# Redesigning a helical minibinder against YhcF

The target is YhcF, a GntR-family DNA-binding transcriptional regulator from Eubacteriales: MQIKFDSVKPIYVQIAEAIEDEIITGNLKEGQQCYSQLIISRELNVNPATAAKGINLLVTEGILLKQRGLAMIVANGAREQILEKRKTEGFDALGRELVNEAKKLGLKYEQVIEIIKRYF

The starting binder has 72 residues: MEEERDEEENERLFEEILERLEEAARNSDSEEERAAARRKASRLRKMYRRFRKSGASSSQIRLMLRLFERIM

Structure prediction before any mutation:
């Protein structure tokens, strides 16, 4: 996922997104162990709390599951959940752009709906 | 055979990231930027070698390469 209007995201978000990308591509499979925040922190020279925050974002969303110790497992259904989230977020942004353009052009709700219906 | 292909893909990714860092090490505008790029290249080489020798899976290696590329 790429953000056009904000080239800088918090590092913990970038860690979370990179892990999600690997799940989407199938490189990191459901049920597979993911690296701990300690390994990520050490290898990328990232503050351990920052790496933990990125991991915990995914745990909170249910994409990663904590096991005893620091092991993390990719949850069953994680790939579908990530894809749905990204489709929804991207489609919402397109919807906002559509409405903003409609307002600039003076189109009313009913006119926008009729245009949309034409293509379904 | 599939693992050998995955390892070849990881090697290509490693080399792509490394070349970008080495180009920055040669050609960035300031010595501070060039030195930073050299340090990053050194860290990338050490990380990749360590994981390959440790018996890390191709999936694990690729994840770390992608994280490095994105974060570093």
């Amino acid at each position: 996922m790429q953000i056009k209007f904000d080239s800088v995201k918090p590092i913990y978000v970038q860690i979370a997104e990179a892990i999600e990308d690997e799940i989407i591509t199938g490189n990191l499979k459901e049920g597979q162990q993911c690296y701990s925040q300690l390994i990520i922190s050490r290898e990328l020279n990232v503050n351990p709390a920052t790496a933990a925050k990125g991991i915990n974002l995914l745990v909170t969303e249910g994409i990663l599951l904590k096991q005893r110790g620091l092991a993390m497992i990719v949850a069953n259904g994680a790939r579908e959940q990530i894809l749905e989230k990204r489709k929804t977020e991207g489609f919402d942004a397109l919807g906002r752009e559509l409405v903003n353009e409609a307002k600039k052009l003076g189109l009313k709700y009913e006119q926008v709906i009729e245009i949309i219906k034409r293509y379904f | 055979m599939e693992e050998e292909r995955d390892e070849e893909e990881n090697e290509r990714l490693f080399e792509e990231i490394l070349e970008r860092l080495e180009e920055a090490a040669r050609n960035s505008d300031s010595e501070e930027e060039r030195a930073a790029a050299r340090r990053k290249a050194s860290r990338l080489r050490k990380m990749y070698r360590r994981f390959r020798k440790s018996g890390a899976s191709s999936s694990q290696i690729r994840l770390m390469l992608r994280l490095f590329e994105r974060i570093m």

The site combines hydrophobic target residues (Ile11, Ile15, Ala18, Ile19, Ile40, Leu44) with acidic ones (Glu17, Asp21, Glu22, Glu43) and loops carrying Asn27 and Tyr35. The binder faces it with its second and third helices. All structures and effects on binding here are computational predictions, not measurements. Every replacement is made in the binder, and each mutant is compared with the best version so far, the working design.

## 1. Methionine 47 to serine

Met47, in the second helix, rests against the target's Glu43. The predicted consequence of serine here is stronger binding, and this mutant becomes the working design.

Ser47 hydrogen-bonds to Glu43, and a hydroxyl plausibly suits that carboxylate. The binder's Gln60 and Leu63 also gain contacts with target Tyr35, while Met64 loses several of its own, so the cause may extend beyond the new bond.

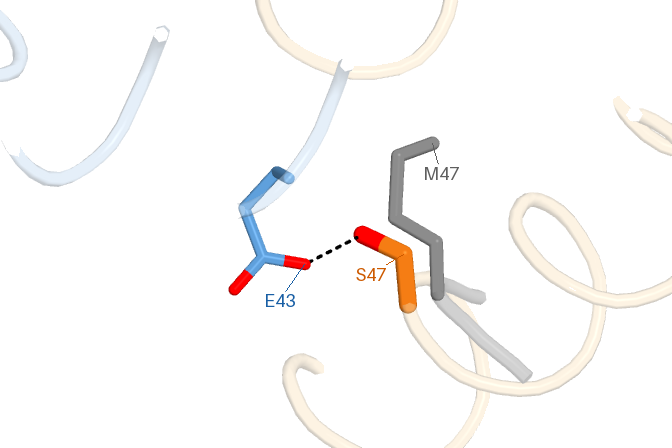
Methionine 47 to serine beside Glu43, with the old side chain gray, the new one orange and the target's residues blue. These views use one predicted model apiece and draw its polar contacts as dashes; the discussion ignores those that don't recur across predictions.

## 2. Phenylalanine 51 to glutamine

One turn along, Phe51 lies against the target's Tyr35 and Glu43. Modeled with glutamine, the binder appears to bind more tightly, and the replacement is kept.

Gln51 still touches Tyr35 and now hydrogen-bonds to both residues. Its amide can donate and accept hydrogen bonds, which probably serves these polar partners better than a phenyl ring.

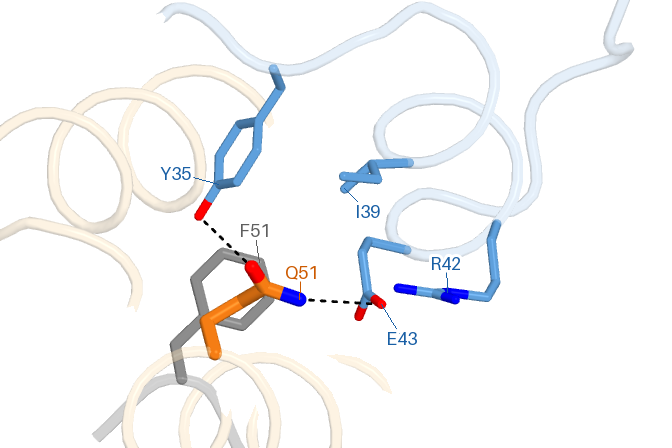
Phenylalanine 51 to glutamine, with target Tyr35, Ile39, Arg42 and Glu43.

## 3. Serine 59 to threonine, isoleucine 61 to lysine, arginine 62 to lysine

In the third helix, Ser59 hydrogen-bonds to the target's Asn27, Arg62 leans on the same residue, and Ile61 grazes target Tyr35. The takeaway for this trio is that predicted binding deteriorates sharply, so it is discarded.

Thr59 keeps its bond to the Asn27 backbone and reaches target Leu28, but loses the bond made by its own backbone. The lysines retain their predecessors' contacts, and binder Leu63 leaves Tyr35. These modest shifts do not explain so large a loss.

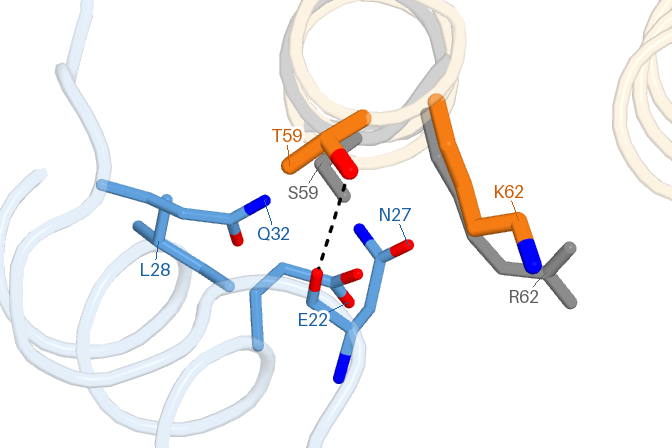
Serine 59 to threonine and arginine 62 to lysine, with target Glu22, Asn27, Leu28 and Gln32.

## 4. Serine 47 to methionine

Ser47 touches and hydrogen-bonds to the target's Glu43. The expected consequence of restoring methionine is preserved binding, and serine stays.

Met47 touches Glu43 without the bond. Serine's earlier advantage thus seems to depend on context, perhaps because Gln51 now supplies another hydrogen bond to the same carboxylate.

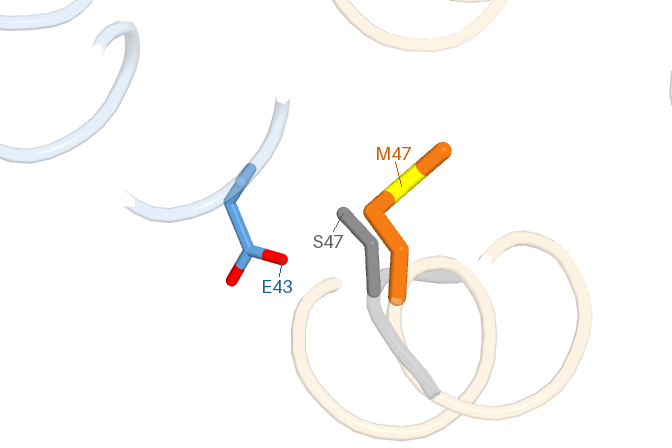
Serine 47 to methionine beside target Glu43.

## 5. Arginine 50 to tryptophan, leucine 63 to tyrosine, methionine 64 to glutamine

Arg50 forms a salt bridge with the target's Glu43, although it also lies near the positively charged target Arg42. Leu63 contacts target Ile19, Glu22 and Tyr35, and Met64 contacts Tyr35. Modeled together, the replacements appear to impair binding severely and are dropped.

The mutant cannot be placed reliably on the target. Losing the salt bridge, crowding position 63 and making position 64 polar could each contribute.

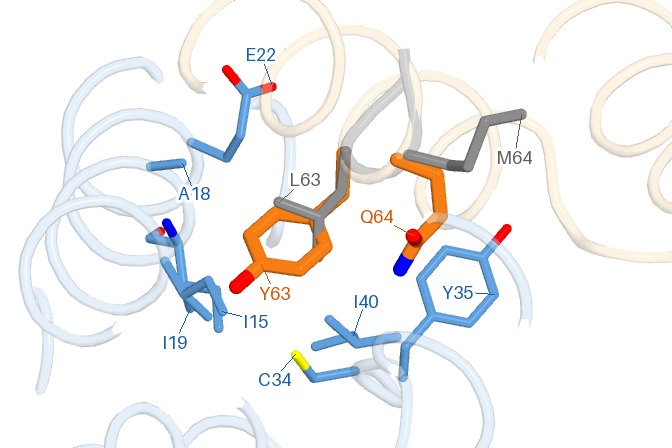
Leucine 63 to tyrosine and methionine 64 to glutamine, overlaid on the working design's pose near target Ile19, Glu22, Tyr35 and Ile40.

## 6. Leucine 67 to tyrosine, arginine 70 to lysine, isoleucine 71 to threonine

Leu67 sits among the target's Ile15, Ala18, Ile40 and Leu44. Arg70 forms salt bridges with target Glu17 and Asp21, and Ile71 touches Ile15. Here predicted binding falls steeply, and the working design stands.

No dependable docked structure emerges. Tyrosine may be too large for the hydrophobic patch, threonine offers less nonpolar surface, and lysine may span two carboxylates less well, but these effects cannot be separated.

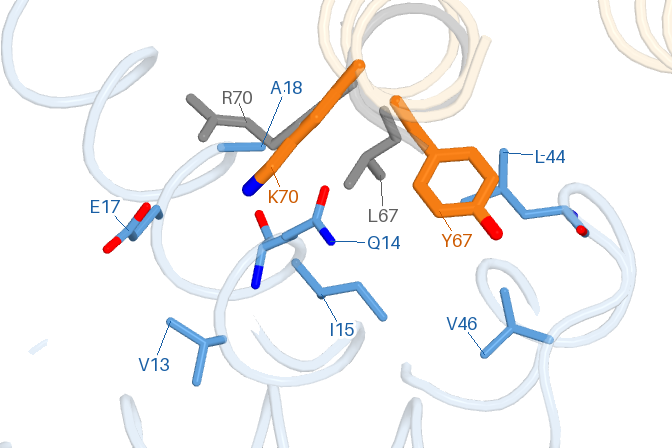
Leucine 67 to tyrosine and arginine 70 to lysine, overlaid on the working design's pose near target Ile15, Glu17, Ala18 and Leu44.

## 7. Alanine 37 to glycine, arginine 62 to histidine, methionine 64 to leucine

Ala37, in the second helix, has no lasting target contact. Arg62 touches the target's Asn27, and Met64 its Tyr35. The computed consequence is strengthened binding, and all three replacements are carried forward.

His62 adds a hydrogen bond to target Glu22, Leu64 adds contact with target Glu43, and Gly37 remains uninvolved. Binder Ser59 trades some contact with Asn27 for a hydrogen bond to target Gln32. A better fit at 62 or 64 is plausible, though no single replacement can take the credit.

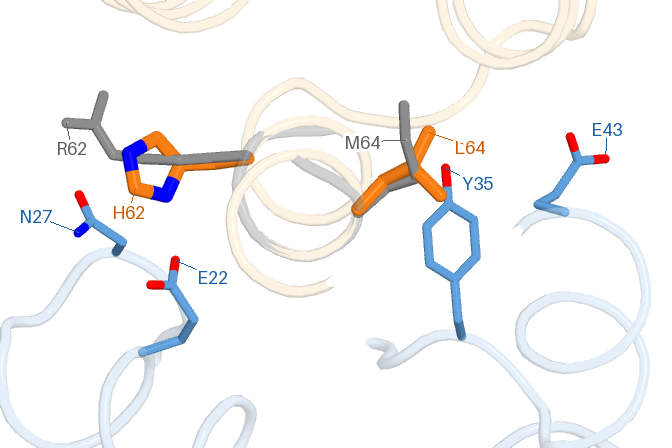
Methionine 64 to leucine and arginine 62 to histidine, with target Glu22, Asn27, Tyr35 and Glu43.

## 8. Lysine 53 to arginine

Lys53, in the second helix, has no regular partner on the target. In the model, arginine appears to leave binding unaffected and is not adopted. It keeps the positive charge and likewise finds no partner.

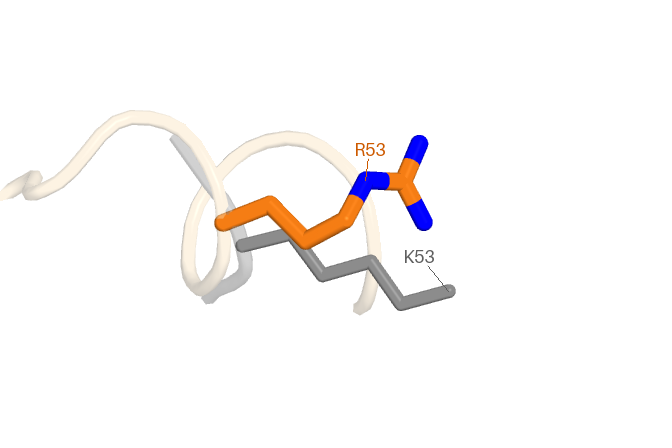
Lysine 53 to arginine, with no target residue near enough to draw.

## 9. Lysine 40 to asparagine

Lys40, earlier in that helix, makes no persistent contact with the target. The takeaway for asparagine is that predicted binding holds steady, so lysine remains. Asn40 is equally detached, suggesting that this charge contributes little.

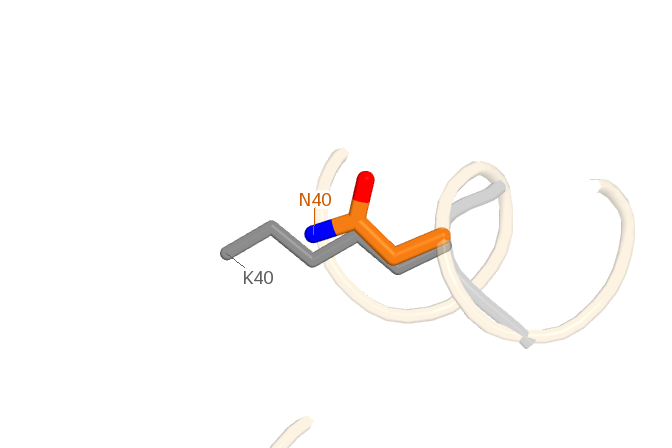
Lysine 40 to asparagine, with no target residue close by.

## 10. Alanine 56 to serine

Ala56, in the loop before the third helix, touches the target's Tyr35. The predicted consequence of serine is essentially unchanged binding, and alanine is retained.

Ser56 keeps the contact and adds a hydrogen bond to Tyr35. That bond may merely repay the cost of taking the hydroxyl away from water.

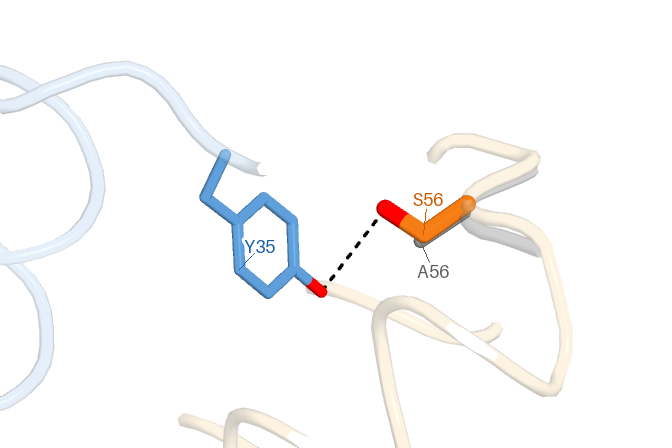
Alanine 56 to serine beside target Tyr35.

## 11. Glutamine 51 to alanine

Gln51 lies against the target's Tyr35 and Glu43 and hydrogen-bonds to both. Modeled with alanine, binding appears weaker, so glutamine stays.

Ala51 only brushes Tyr35, and binder Ile71 loses touch with target Ile11. Since glutamine outperforms both phenylalanine and alanine, the position seems to need reach and polarity together.

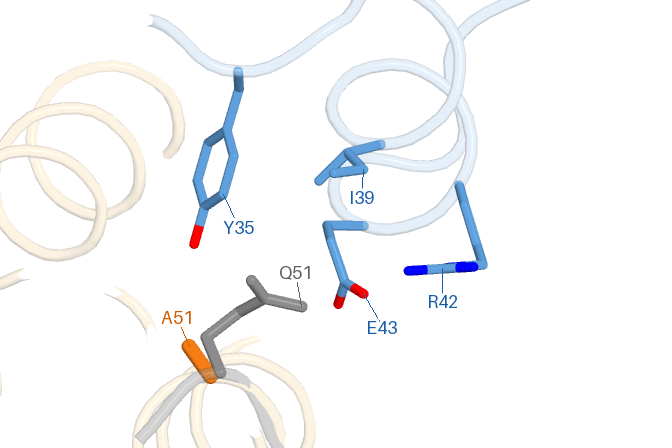
Glutamine 51 to alanine, with target Tyr35, Ile39, Arg42 and Glu43.

## 12. Serine 58 to proline

Ser58, at the start of the third helix, does not consistently touch the target. With proline, computed binding holds steady, and the working design is unchanged.

Pro58 makes no contact either, though binder Ser59 slips off target Leu28. Proline is often tolerated in a helix's first turn, where its missing amide hydrogen is not needed.

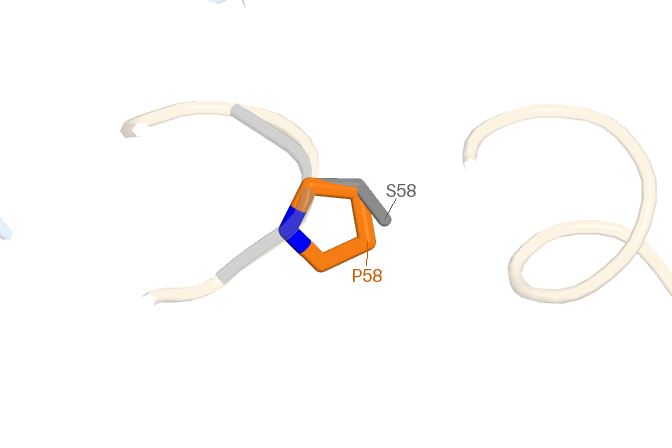
Serine 58 to proline, with no target residue within drawing range.

## 13. Serine 47 to lysine, serine 59 to glutamate, arginine 66 to tyrosine

Ser47 hydrogen-bonds to the target's Glu43, and Ser59 to its Gln32 and the backbone of its Asn27. Arg66 skims target Glu22. The expected consequence is much weaker binding, and the mutant is set aside.

Its position on the target is too uncertain to assign contacts. Glutamate may fit poorly against the loop, and losing Arg66 removes positive charge near an acidic surface, but neither explanation is tested alone.

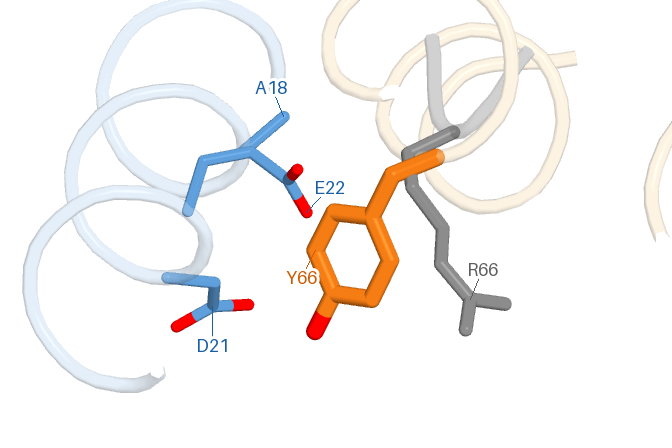
Arginine 66 to tyrosine, overlaid on the working design's pose near target Ala18, Asp21 and Glu22.

## 14. Phenylalanine 68 to isoleucine

Phe68, in the third helix, rests on the target's Leu44. The modeled replacement appears to impair binding and is not kept.

Ile68 still touches Leu44, but binder Arg43 loses a hydrogen bond to the backbone of target Arg42, and Ser59 leaves target Leu28. The smaller, branched side chain may cover Leu44 less well and let the binder shift.

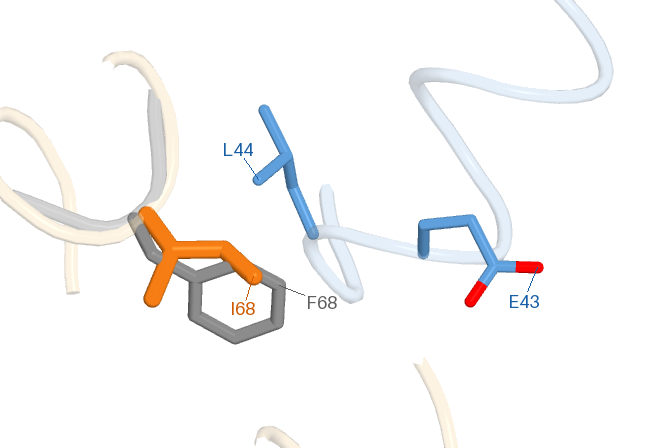
Phenylalanine 68 to isoleucine, with target Glu43 and Leu44.

## 15. Glutamate 7 to arginine, isoleucine 17 to valine, glutamate 33 to valine

Glu7 and Ile17 lie in the first helix and Glu33 in the second, all without stable target contacts. Predicted binding stays about level, and none of the replacements is adopted. The new residues also miss the target, which probably explains why even a charge reversal matters little.

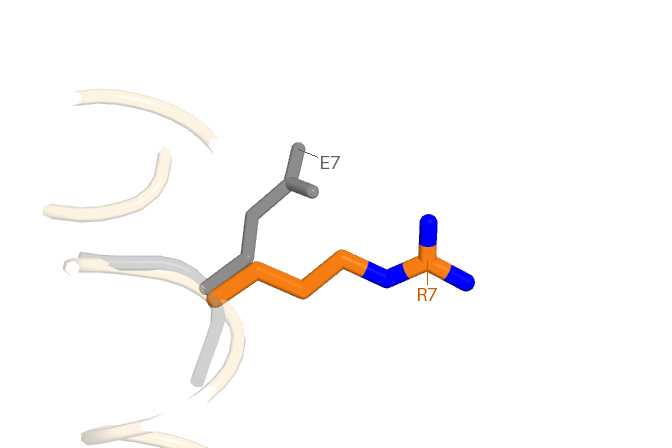
Glutamate 7 to arginine, with no target residue nearby.

## 16. Leucine 63 to lysine

Leu63 nestles against the target's Ala18, Ile19 and Glu22. The computed consequence of lysine is greatly weakened binding, so leucine stays.

No trustworthy binding arrangement is found. Despite the nearby glutamate, lysine probably pushes a charge against nonpolar surface, where shedding its water is costly.

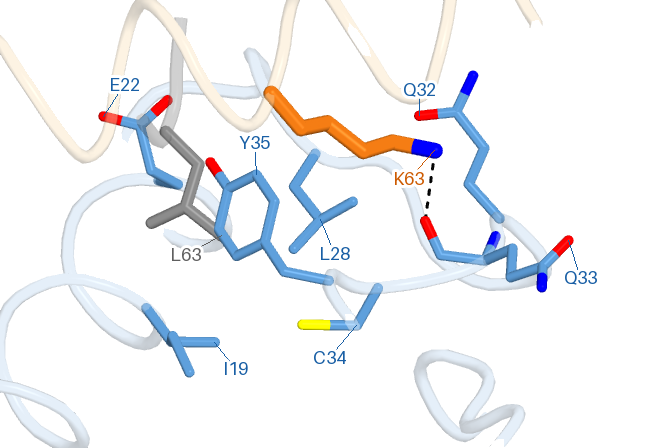
Leucine 63 to lysine, with target Ile19, Glu22, Leu28 and Tyr35 among its surroundings.

## 17. Arginine 70 to proline

Arg70 lies over the target's Glu17 and Ala18 and forms salt bridges with Glu17 and Asp21. In the model, proline appears to impair binding drastically, and it is rejected.

Pro70 has no lasting contact, binder Ile71 leaves target Ile11 and Ile15, and binder Lys40 now meets target Met1, suggesting a displaced binder. Proline removes the charge and, this late in a helix, probably disrupts the backbone too.

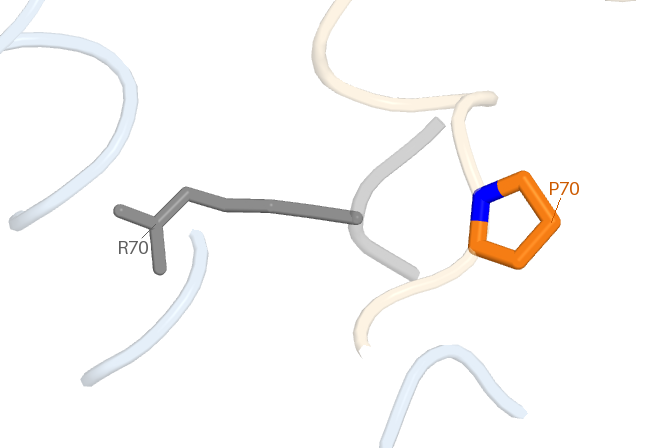
Arginine 70 to proline, with the earlier binder overlaid on the mutant's pose and no target residue near enough to draw.

## The final design and what the target favors

The best design overall is mutant 7: MEEERDEEENERLFEEILERLEEAARNSDSEEERAAGRRKASRLRKSYRRQRKSGASSSQIHLLLRLFERIM

It differs from the start by Gly37, Ser47, Gln51, His62 and Leu64. Its interface is modeled with confidence, and its predicted binding is far stronger.

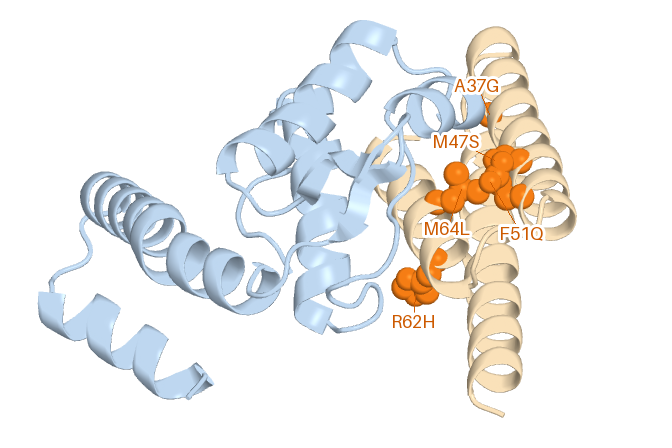
The final complex, with the target pale blue, the binder pale orange and side chains that differ from the start as orange spheres.

The predictions favor a hydrophobic face on the binder's third helix: leucine at 63 against target Ala18 and Ile19, leucine at 67 among Ile15, Ala18, Ile40 and Leu44, phenylalanine at 68 on Leu44, and isoleucine at 71 on Ile11 and Ile15. Positions 63 and 68 have the most direct support.

Around this face, they favor polar side chains matched to their partners. Glutamine at 51 links target Tyr35 and Glu43, and arginine at 70 pairs with Glu17 and Asp21. Arg50, Ser59, His62 and Leu64 fit the best model, although they are tested only in combinations. Position 47 accepts serine or methionine once Gln51 is present.

The predictions argue against lysine at 63, proline at 70, and shortening the side chains at 51 or 68. Replacements away from the interface offer little on their own, and an added hydrogen bond does not always improve predicted binding.